Scientist: The target is bacterial phenylalanine–tRNA ligase subunit alpha, possibly just one domain of it: MPRGQDLLDEAIALISGAGQNELADRLTAQREKFFFKSLAGVPLANKVKKAGTALSGDGTDGNVEAVEALVSEIEDKADAPGTVLT

The starting design is a 91-residue minibinder: GSKSSSSSSKLSKKIKRKALKLIRKAKRIIRKLFKKLRRKVRKQFKEIRKKVSKKDRKRIKQLENRLLNAINKNANKRMDTIDIMIDMVLA

Backbone model:
Amino acid sequence: MPRGQDLLDEAIALISGAGQNELADRLTAQREKFFFKSLAGVPLANKVKKAGTALSGDGTDGNVEAVEALVSEIEDKADAPGTVLT
Amino acid sequence: GSKSSSSSSKLSKKIKRKALKLIRKAKRIIRKLFKKLRRKVRKQFKEIRKKVSKKDRKRIKQLENRLLNAINKNANKRMDTIDIMIDMVLA
């Protein structure tokens, strides 16, 4: 399935194939800072959907705490090493 | 600096144009992905608010805002990374 990441990789391959290996390496370093490897292999949307499903079952305080824990986990994983742009 | 160095090694104009097209298209696709993700988050939290007690609705709204803010910050960092890639190819 062609994703935005695939188009970035195709662009880098064009540049590498044209013999500009140093530029391709620099572009690869920027591409590796990109979001999809940093989220522990579980898409962000799936975690939000699971939290919503758990709360739809009943509205107990434990379920609200589970949603808060998940939001905190997503906040932390969004800042994980290799995904921070500084 | 008045000195020109246009004879140094560089990408052909054809390859540069093709690479930039791909990177700019990727930027558009990724921007749309974050827009859809934010929309899904808002829908899920709207459904959650309907099912929790009135006491918890304010807390759930605050959690929604925290998550949307984290998504926006991450999306902005990723757009900046793509812009750096564009600048590298243009240089």
């Amino acid at each position: 399935m062609p994703r935005g990441q695939d188009l970035l990789d195709e662009a880098i391959a064009l540049i590498s194939g044209a013999g500009q290996n140093e530029l391709a390496d620099r572009l690869t370093a920027q591409r590796e800072k990109f979001f999809f490897k940093s989220l522990a292999g579980v898409p962000l949307a799936n975690k939000v959907k699971k939290a919503g499903t758990a709360l739809s079952g009943d509205g107990t305080d434990g379920n609200v705490e589970a949603v808060e824990a998940l939001v905190s986990e997503i906040e932390d994983k969004a800042d994980a090493p290799g995904t921070v742009l500084t | 600096g008045s000195k020109s160095s246009s004879s140094s090694s560089k990408l052909s104009k054809k390859i540069k144009r093709k690479a930039l097209k791909l990177i700019r298209k990727a930027k558009r696709i990724i921007r749309k992905l974050f827009k859809k993700l934010r929309r899904k988050v808002r829908k899920q939290f709207k459904e959650i608010r309907k099912k929790v007690s009135k006491k918890d609705r304010k807390r759930i709204k605050q959690l929604e805002n925290r998550l949307l803010n984290a998504i926006n910050k991450n999306a902005n960092k990723r757009m900046d990374t793509i812009d750096i890639m564009i600048d590298m190819v243009l240089a």

Where do they meet?

Colleague: The binder's two helices lie across a mostly helical surface, covering nonpolar target residues such as L8, L27, L44 and V71, and acidic ones such as E68, E75 and D79. All structures and outcomes here are computed predictions, unverified by measurement.

Scientist: Each trial makes swaps in the best binder so far, the reference. First come A26I and R59W. A26 rests against target G4, L7 and L8, while R59 touches target V64 and forms a salt bridge with E68. Is it true that binding would be unaffected?

Colleague: No, predicted binding drops. No reliable pose emerges, so contacts cannot explain the loss.

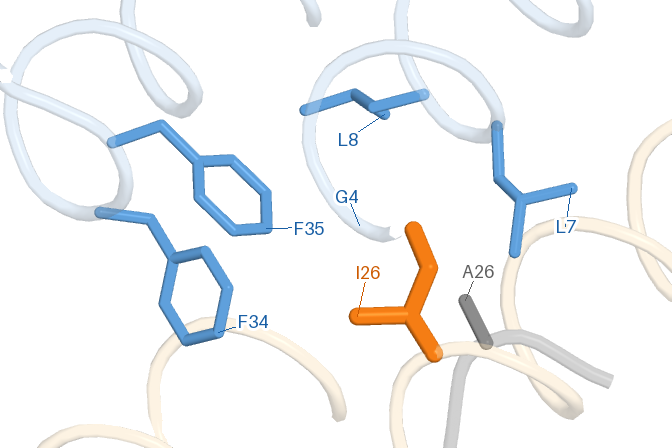
A26I beside target G4, L7 and L8, with the old side chain gray, the new one orange and target residues blue. Here and below, any dashes link polar atoms that lie close in one sampled model; the text counts only contacts that most of the models share.

Scientist: Next are L37Q, S53K, R78T and T81I. L37 touches target L44 and A45, S53 has no stable partner, R78 meets target F34 and F35, and T81 meets target Q30. Would this variant outcompete the reference?

Colleague: Yes, it is predicted to, and it becomes the reference. I81 spreads over target Q30, K33, F34 and P81. Q37 and T78 hydrogen-bond to the target backbone at V84 and G82 respectively, while K53 stays free. Both the packing and the bonds may help, but no swap can be credited alone.

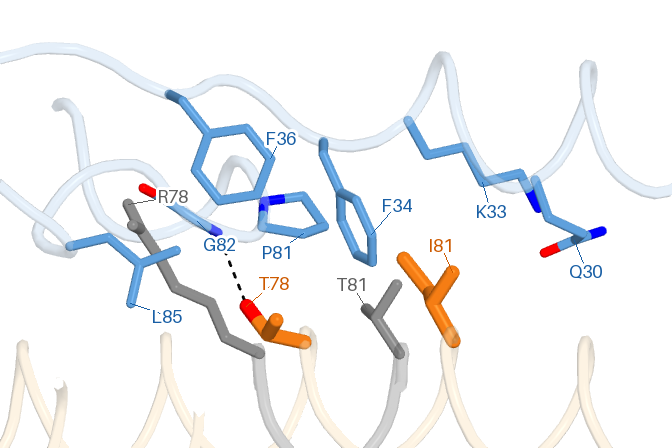
R78T and T81I with target Q30, K33, F34, P81 and G82.

Scientist: Do N74F and M85W make a better or a worse binder? N74 hydrogen-bonds to the target backbone at A78, A80, G82 and T83, and M85 sits among target L8, I12, L27 and Q30.

Colleague: A far worse one, by prediction. F74 touches target L39, K77 and A78, but its ring cannot replace the amide's hydrogen bonds. W85 keeps methionine's neighbors and adds target R31, possibly crowding that spot.

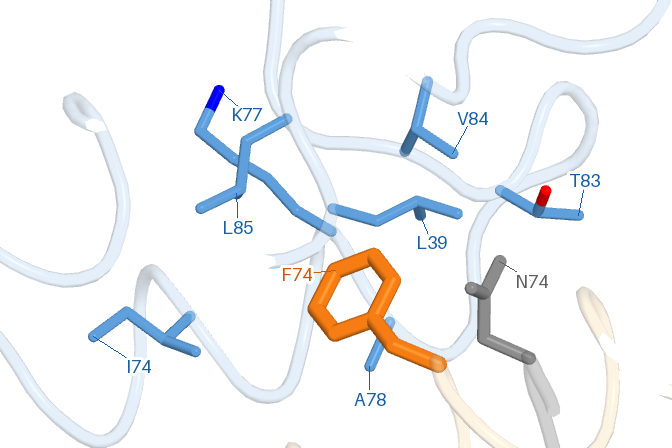
N74F with target L39, K77, A78 and T83.

Scientist: Evaluate K18R, K53Q, L67K and I81Q. K18 touches target L14, K53 is free, L67 meets target V71 and I74, and I81 covers target Q30, K33, F34 and P81.

Colleague: The variant is expected to underperform the reference. R18 and K67 keep the same partners and Q53 reaches target T60, but Q81 retains only target F34. Lost packing and a charge against nonpolar side chains are plausible costs.

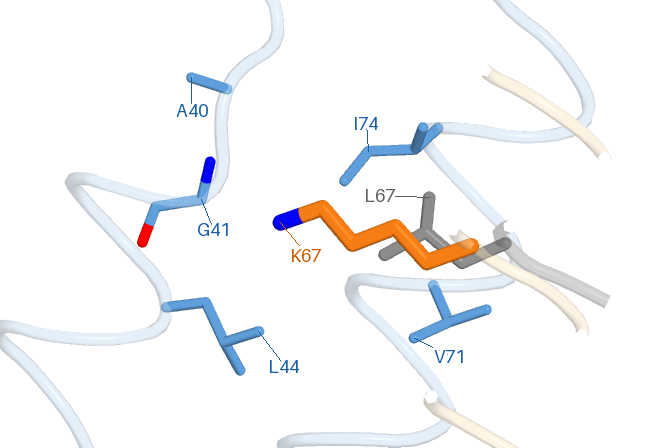
L67K with target L44, V71 and I74.

Scientist: Would I29R and N74R leave binding unaffected? I29 touches target G4, and N74 bonds to the target backbone between A78 and T83.

Colleague: No, modelled binding falls. R29 reaches target M1 and L7 and bonds to the backbone of P2, but R74 only grazes the target. Arginine may be too long to reproduce asparagine's bonds.

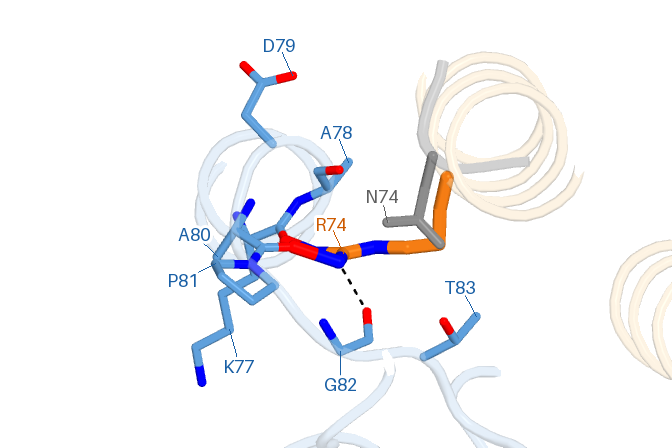
N74R with target A78, A80, G82 and T83.

Scientist: Would L22F with T78Q outcompete the reference? L22 lies on target E10 and A11, while T78 touches target F34 and bonds to the backbone of G82.

Colleague: No, it is predicted to lose. F22 adds target L7 and L14, while Q78 keeps target F34 but loses the bond. That loss may outweigh the wider packing.

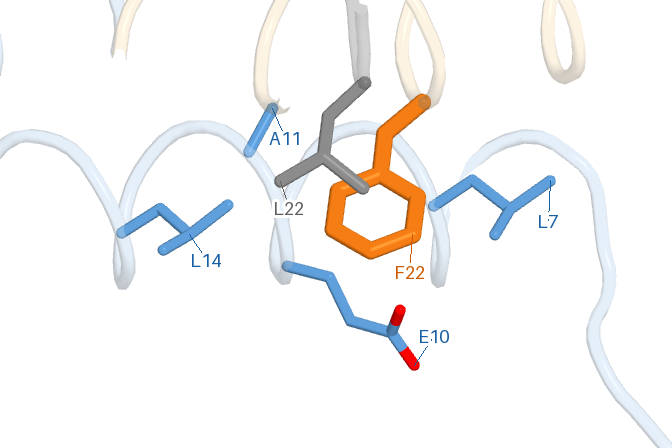
L22F with target L7, E10, A11 and L14.

Scientist: Binder I15 touches target L14 and A18. Is I15F better or worse?

Colleague: Neither; predicted binding stays comparable, and the reference stands. The ring keeps target A18 but leaves L14, so extra bulk seems to buy nothing.

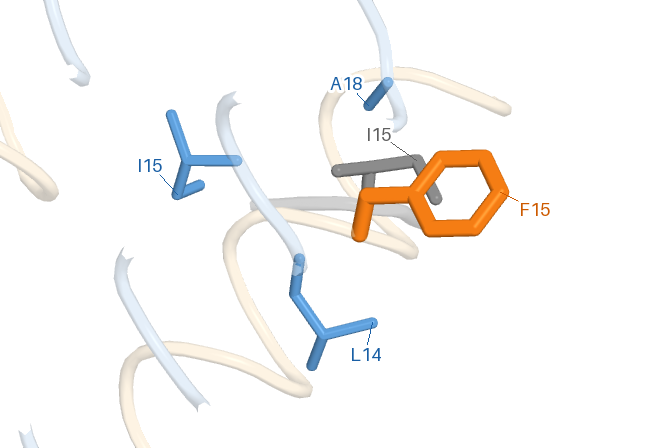
I15F with target L14, I15 and A18.

Scientist: Evaluate A19E, where the alanine sits against target I15.

Colleague: It is expected to underperform the reference by a wide margin. There is no dependable pose to inspect, but a longer, charged side chain probably fits poorly against that isoleucine.

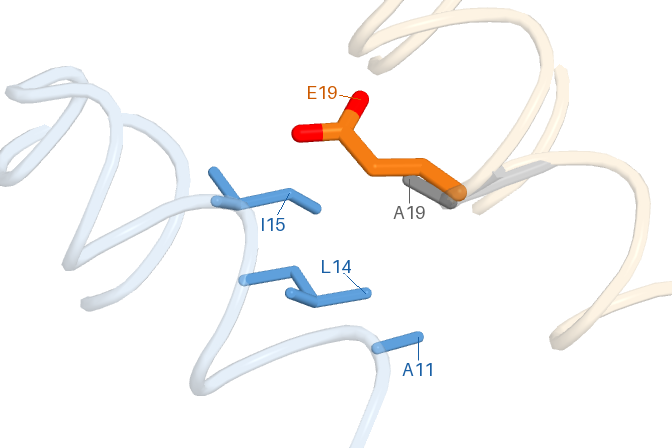
A19E with target A11, L14 and I15.

Scientist: Take S12T, L22K, R66Y and M85I. S12 grazes target Q20, L22 touches target E10 and A11, R66 forms salt bridges with target E68 and E75, and M85 meets target L8, I12, L27 and Q30. Is binding unaffected?

Colleague: No, predicted binding drops sharply. T12 has no lasting contact, and K22 gains a salt bridge to target E10. Y66 hydrogen-bonds to target E75 but loses both bridges, and I85 no longer reaches target L8 or I12. Either loss could be responsible.

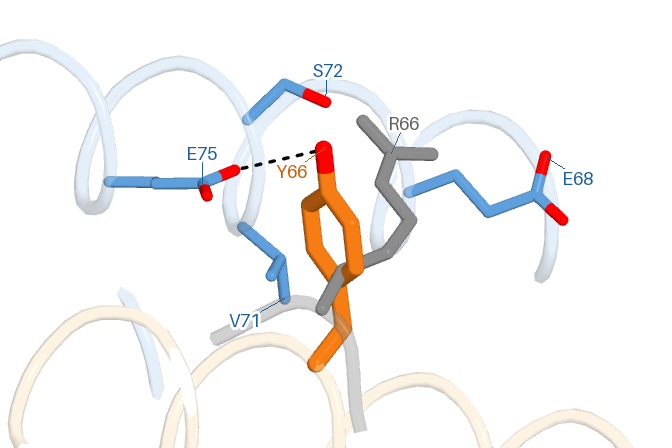
R66Y with target E68, V71, S72 and E75.

Scientist: Would I23M, Q37F, V41R and N74S together outcompete the reference? I23 touches target L8 and A11, Q37 bonds to target V84, V41 brushes target L44, and N74 holds its backbone bonds.

Colleague: Plausibly not; they are evenly matched in the prediction, so the reference stays. M23 adds target L27, F37 meets target L39 and T86, and R41 lies on target L44 and A45. S74 keeps a backbone bond to target T83. New packing may offset the lost bonds.

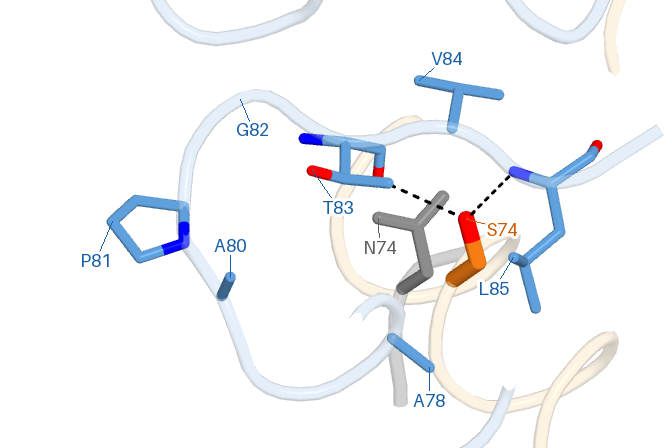
N74S with target A78, T83, V84 and L85.

Scientist: Do D56V and M85Y improve or worsen the binder? D56 touches target V64 near the like-charged D61, and M85 sits among target L8, I12, L27 and Q30.

Colleague: They are predicted to worsen it. V56 removes the like charge but only skims target G59. Y85 keeps the packing and adds bonds to the target backbone at L27 and R31. These contacts do not clearly explain the decline.

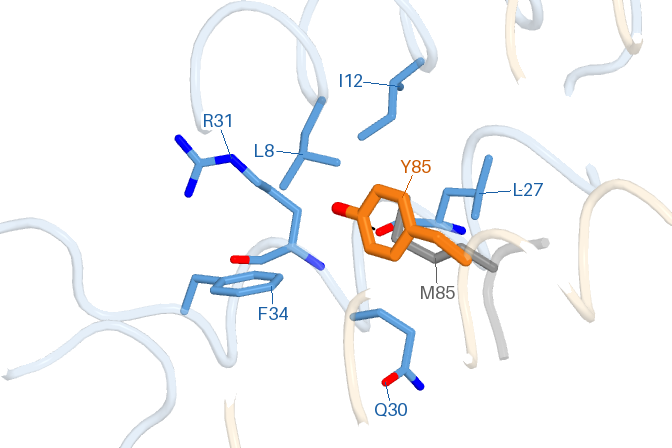
M85Y with target L8, I12, L27, Q30 and R31.

Scientist: Evaluate I29V, Q44M, F45V and N74Y. I29, Q44 and F45 touch target G4, V48 and V67 respectively, and N74 bonds to the target backbone.

Colleague: The prediction falls short of the reference. V29 keeps target G4 and M44 adds target K49, but V45 loses contact, and Y74 bonds only to target A78. The changes at 45 and 74 seem the likeliest costs.

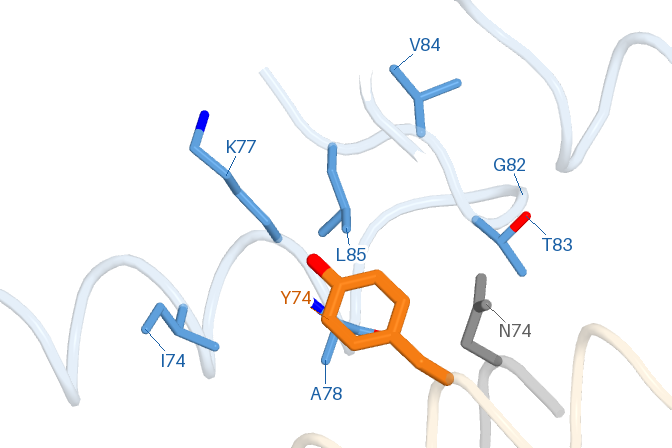
N74Y with target K77, A78, G82 and T83.

Scientist: Consider F34Q, R59K, L63R and R66L. Binder F34 touches target V84 and L85, and L63 lies on target V67, E68 and V71. Both arginines pair with target E68, and R66 also with target E75. Would binding stay the same?

Colleague: No, computed binding weakens. Q34 and K59 disengage, and L66 only brushes the target. R63 forms a salt bridge to target E68, apparently too little to replace the lost bridges and packing.

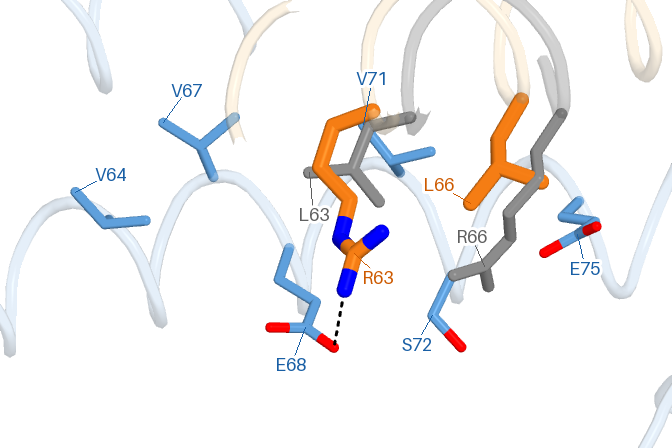
L63R and R66L with target V67, E68, V71 and E75.

Scientist: Would S9A with K77I outcompete the reference? S9 has no stable partner, while binder K77 makes a salt bridge and a backbone hydrogen bond to target D79.

Colleague: Yes, it is expected to, and both swaps enter the reference. I77 lies against target D79 and P81, and A9 grazes target Q20. Binder L33 and T78 also gain contact with target L85 and P81 respectively. Nonpolar packing on the proline may be worth more than the salt bridge, though neither swap is isolated.

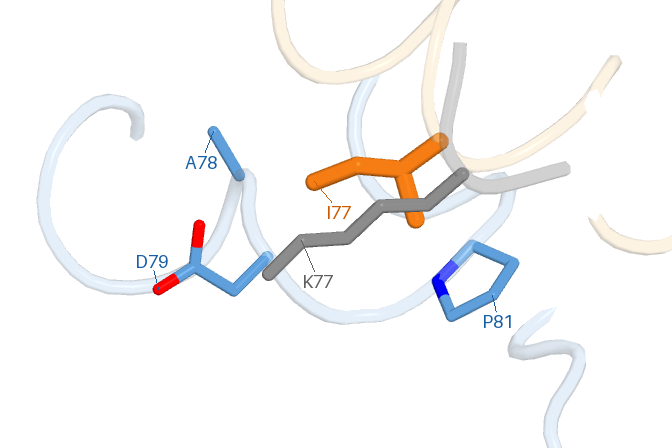
K77I with target A78, D79 and P81.

Scientist: Assess A26G, F34L, F45Y and D56P. A26 touches target G4, L7 and L8; binder F34, target V84 and L85; F45, target V48 and V67; and D56, target V64. Better or worse?

Colleague: Worse, as modelled. G26 and P56 make only glancing contact, while L34 and Y45 hold none steadily. Packing thins at every swapped site, and glycine and proline may also unsettle the helices.

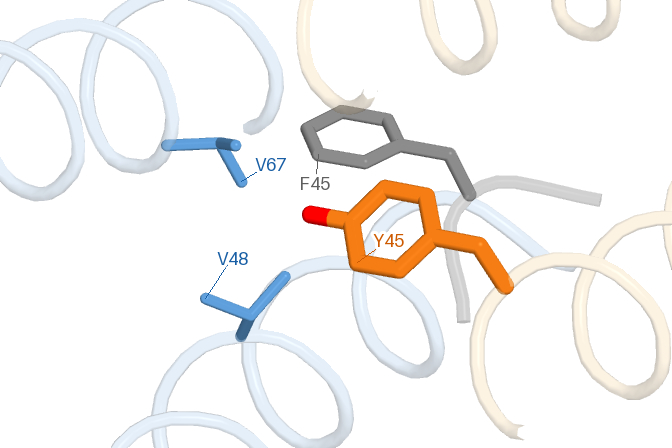
F45Y with target V48 and V67.

Scientist: Evaluate Q37L. Q37 now touches target L44 and bonds to the target backbone at A45 and V84.

Colleague: It is predicted to match the reference, which keeps glutamine. L37 rests on those same residues, so nonpolar packing may compensate for the bonds.

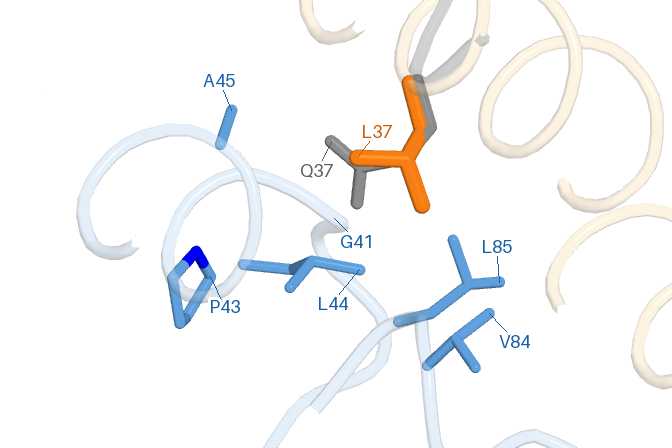
Q37L with target L44, A45 and V84.

Scientist: Binder Q44 touches target A45, V48 and K49. Is it true that Q44E would leave binding unaffected?

Colleague: No, predicted binding rises, and this becomes the reference. E44 keeps the same neighbors, while binder K36 and Q37 gain contact with target V42. The negative charge may suit target K49, although no salt bridge appears.

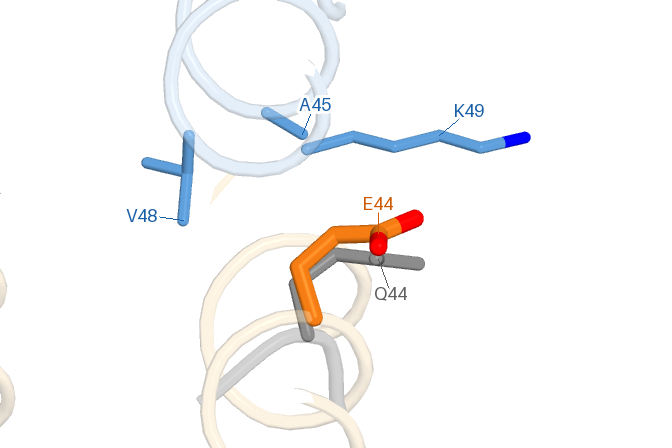
Q44E with target A45, V48 and K49.

Scientist: Binder S7, in a loop, brushes target Q20. Would S7L outcompete the reference?

Colleague: Plausibly not; they are modelled as evenly matched, and serine stays. The leucine finds no lasting partner, which probably explains the indifference.

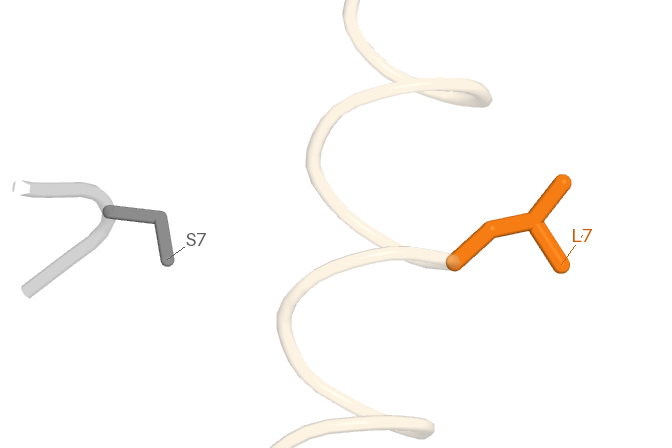
S7L, with the old binder laid onto the new pose and no target residue near enough to draw.

Scientist: Do Q37L and I77L make a better or a worse binder? Q37 touches target V42, L44 and V84 and bonds to the target backbone at A45 and V84. I77 lies on target D79 and P81.

Colleague: A far worse one, by prediction. L37 keeps only target L44, L77 disengages, and binder N74 loses its bond to target T83. Since Q37L alone is about neutral, I77L is the stronger suspect, perhaps through its different branching. That comparison predates Q44E, however, and the swaps may interact.

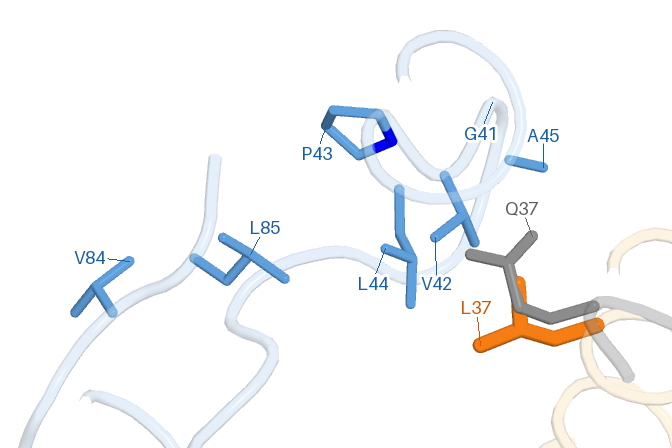
Q37L with target V42, L44, A45 and V84.

Scientist: Which design is best overall?

Colleague: The one carrying S9A, L37Q, Q44E, S53K, K77I, R78T and T81I. It is predicted to be far better than the start, with a confidently modelled interface: GSKSSSSSAKLSKKIKRKALKLIRKAKRIIRKLFKKQRRKVRKEFKEIRKKVKKKDRKRIKQLENRLLNAINKNANITMDIIDIMIDMVLA

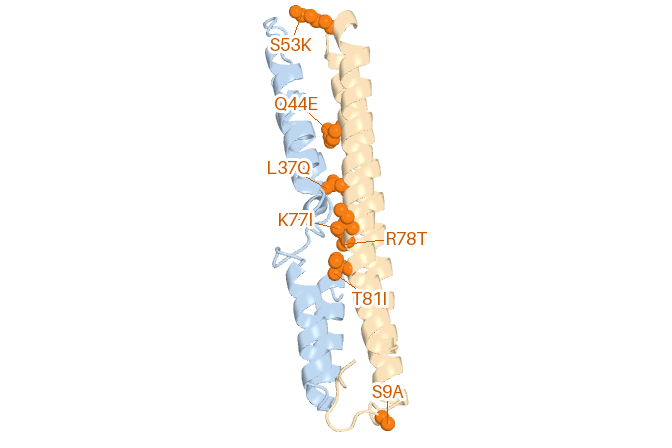
The final complex, with the target pale blue, the binder pale orange and side chains that differ from the start as orange spheres.

Scientist: What does this target want from a binder?

Colleague: The predictions favor a close fit along target A78 to V84: isoleucines at binder positions 77 and 81 against target P81, and compact polar side chains, N74 and T78, bonding to the backbone. They favor flexible, nonpolar M85 among target L8, I12 and L27, and small residues at binder positions 19 and 26. Binder F34, F45, L63 and L67 supply nonpolar packing, R59 and R66 face the target's acidic E68 and E75 patch, and E44 sits beside target K49. Binder positions 7, 15 and, in some settings, 37 appear tolerant.

The predictions disfavor glutamate at binder position 19, bulky residues at 74, aromatic or shorter ones at 85, leucine at 77, polar replacements at 67 and 81, and loss of those arginines. Most of these preferences are inferred from grouped swaps; the gain from Q44E and the large loss from A19E are the ones seen in isolation.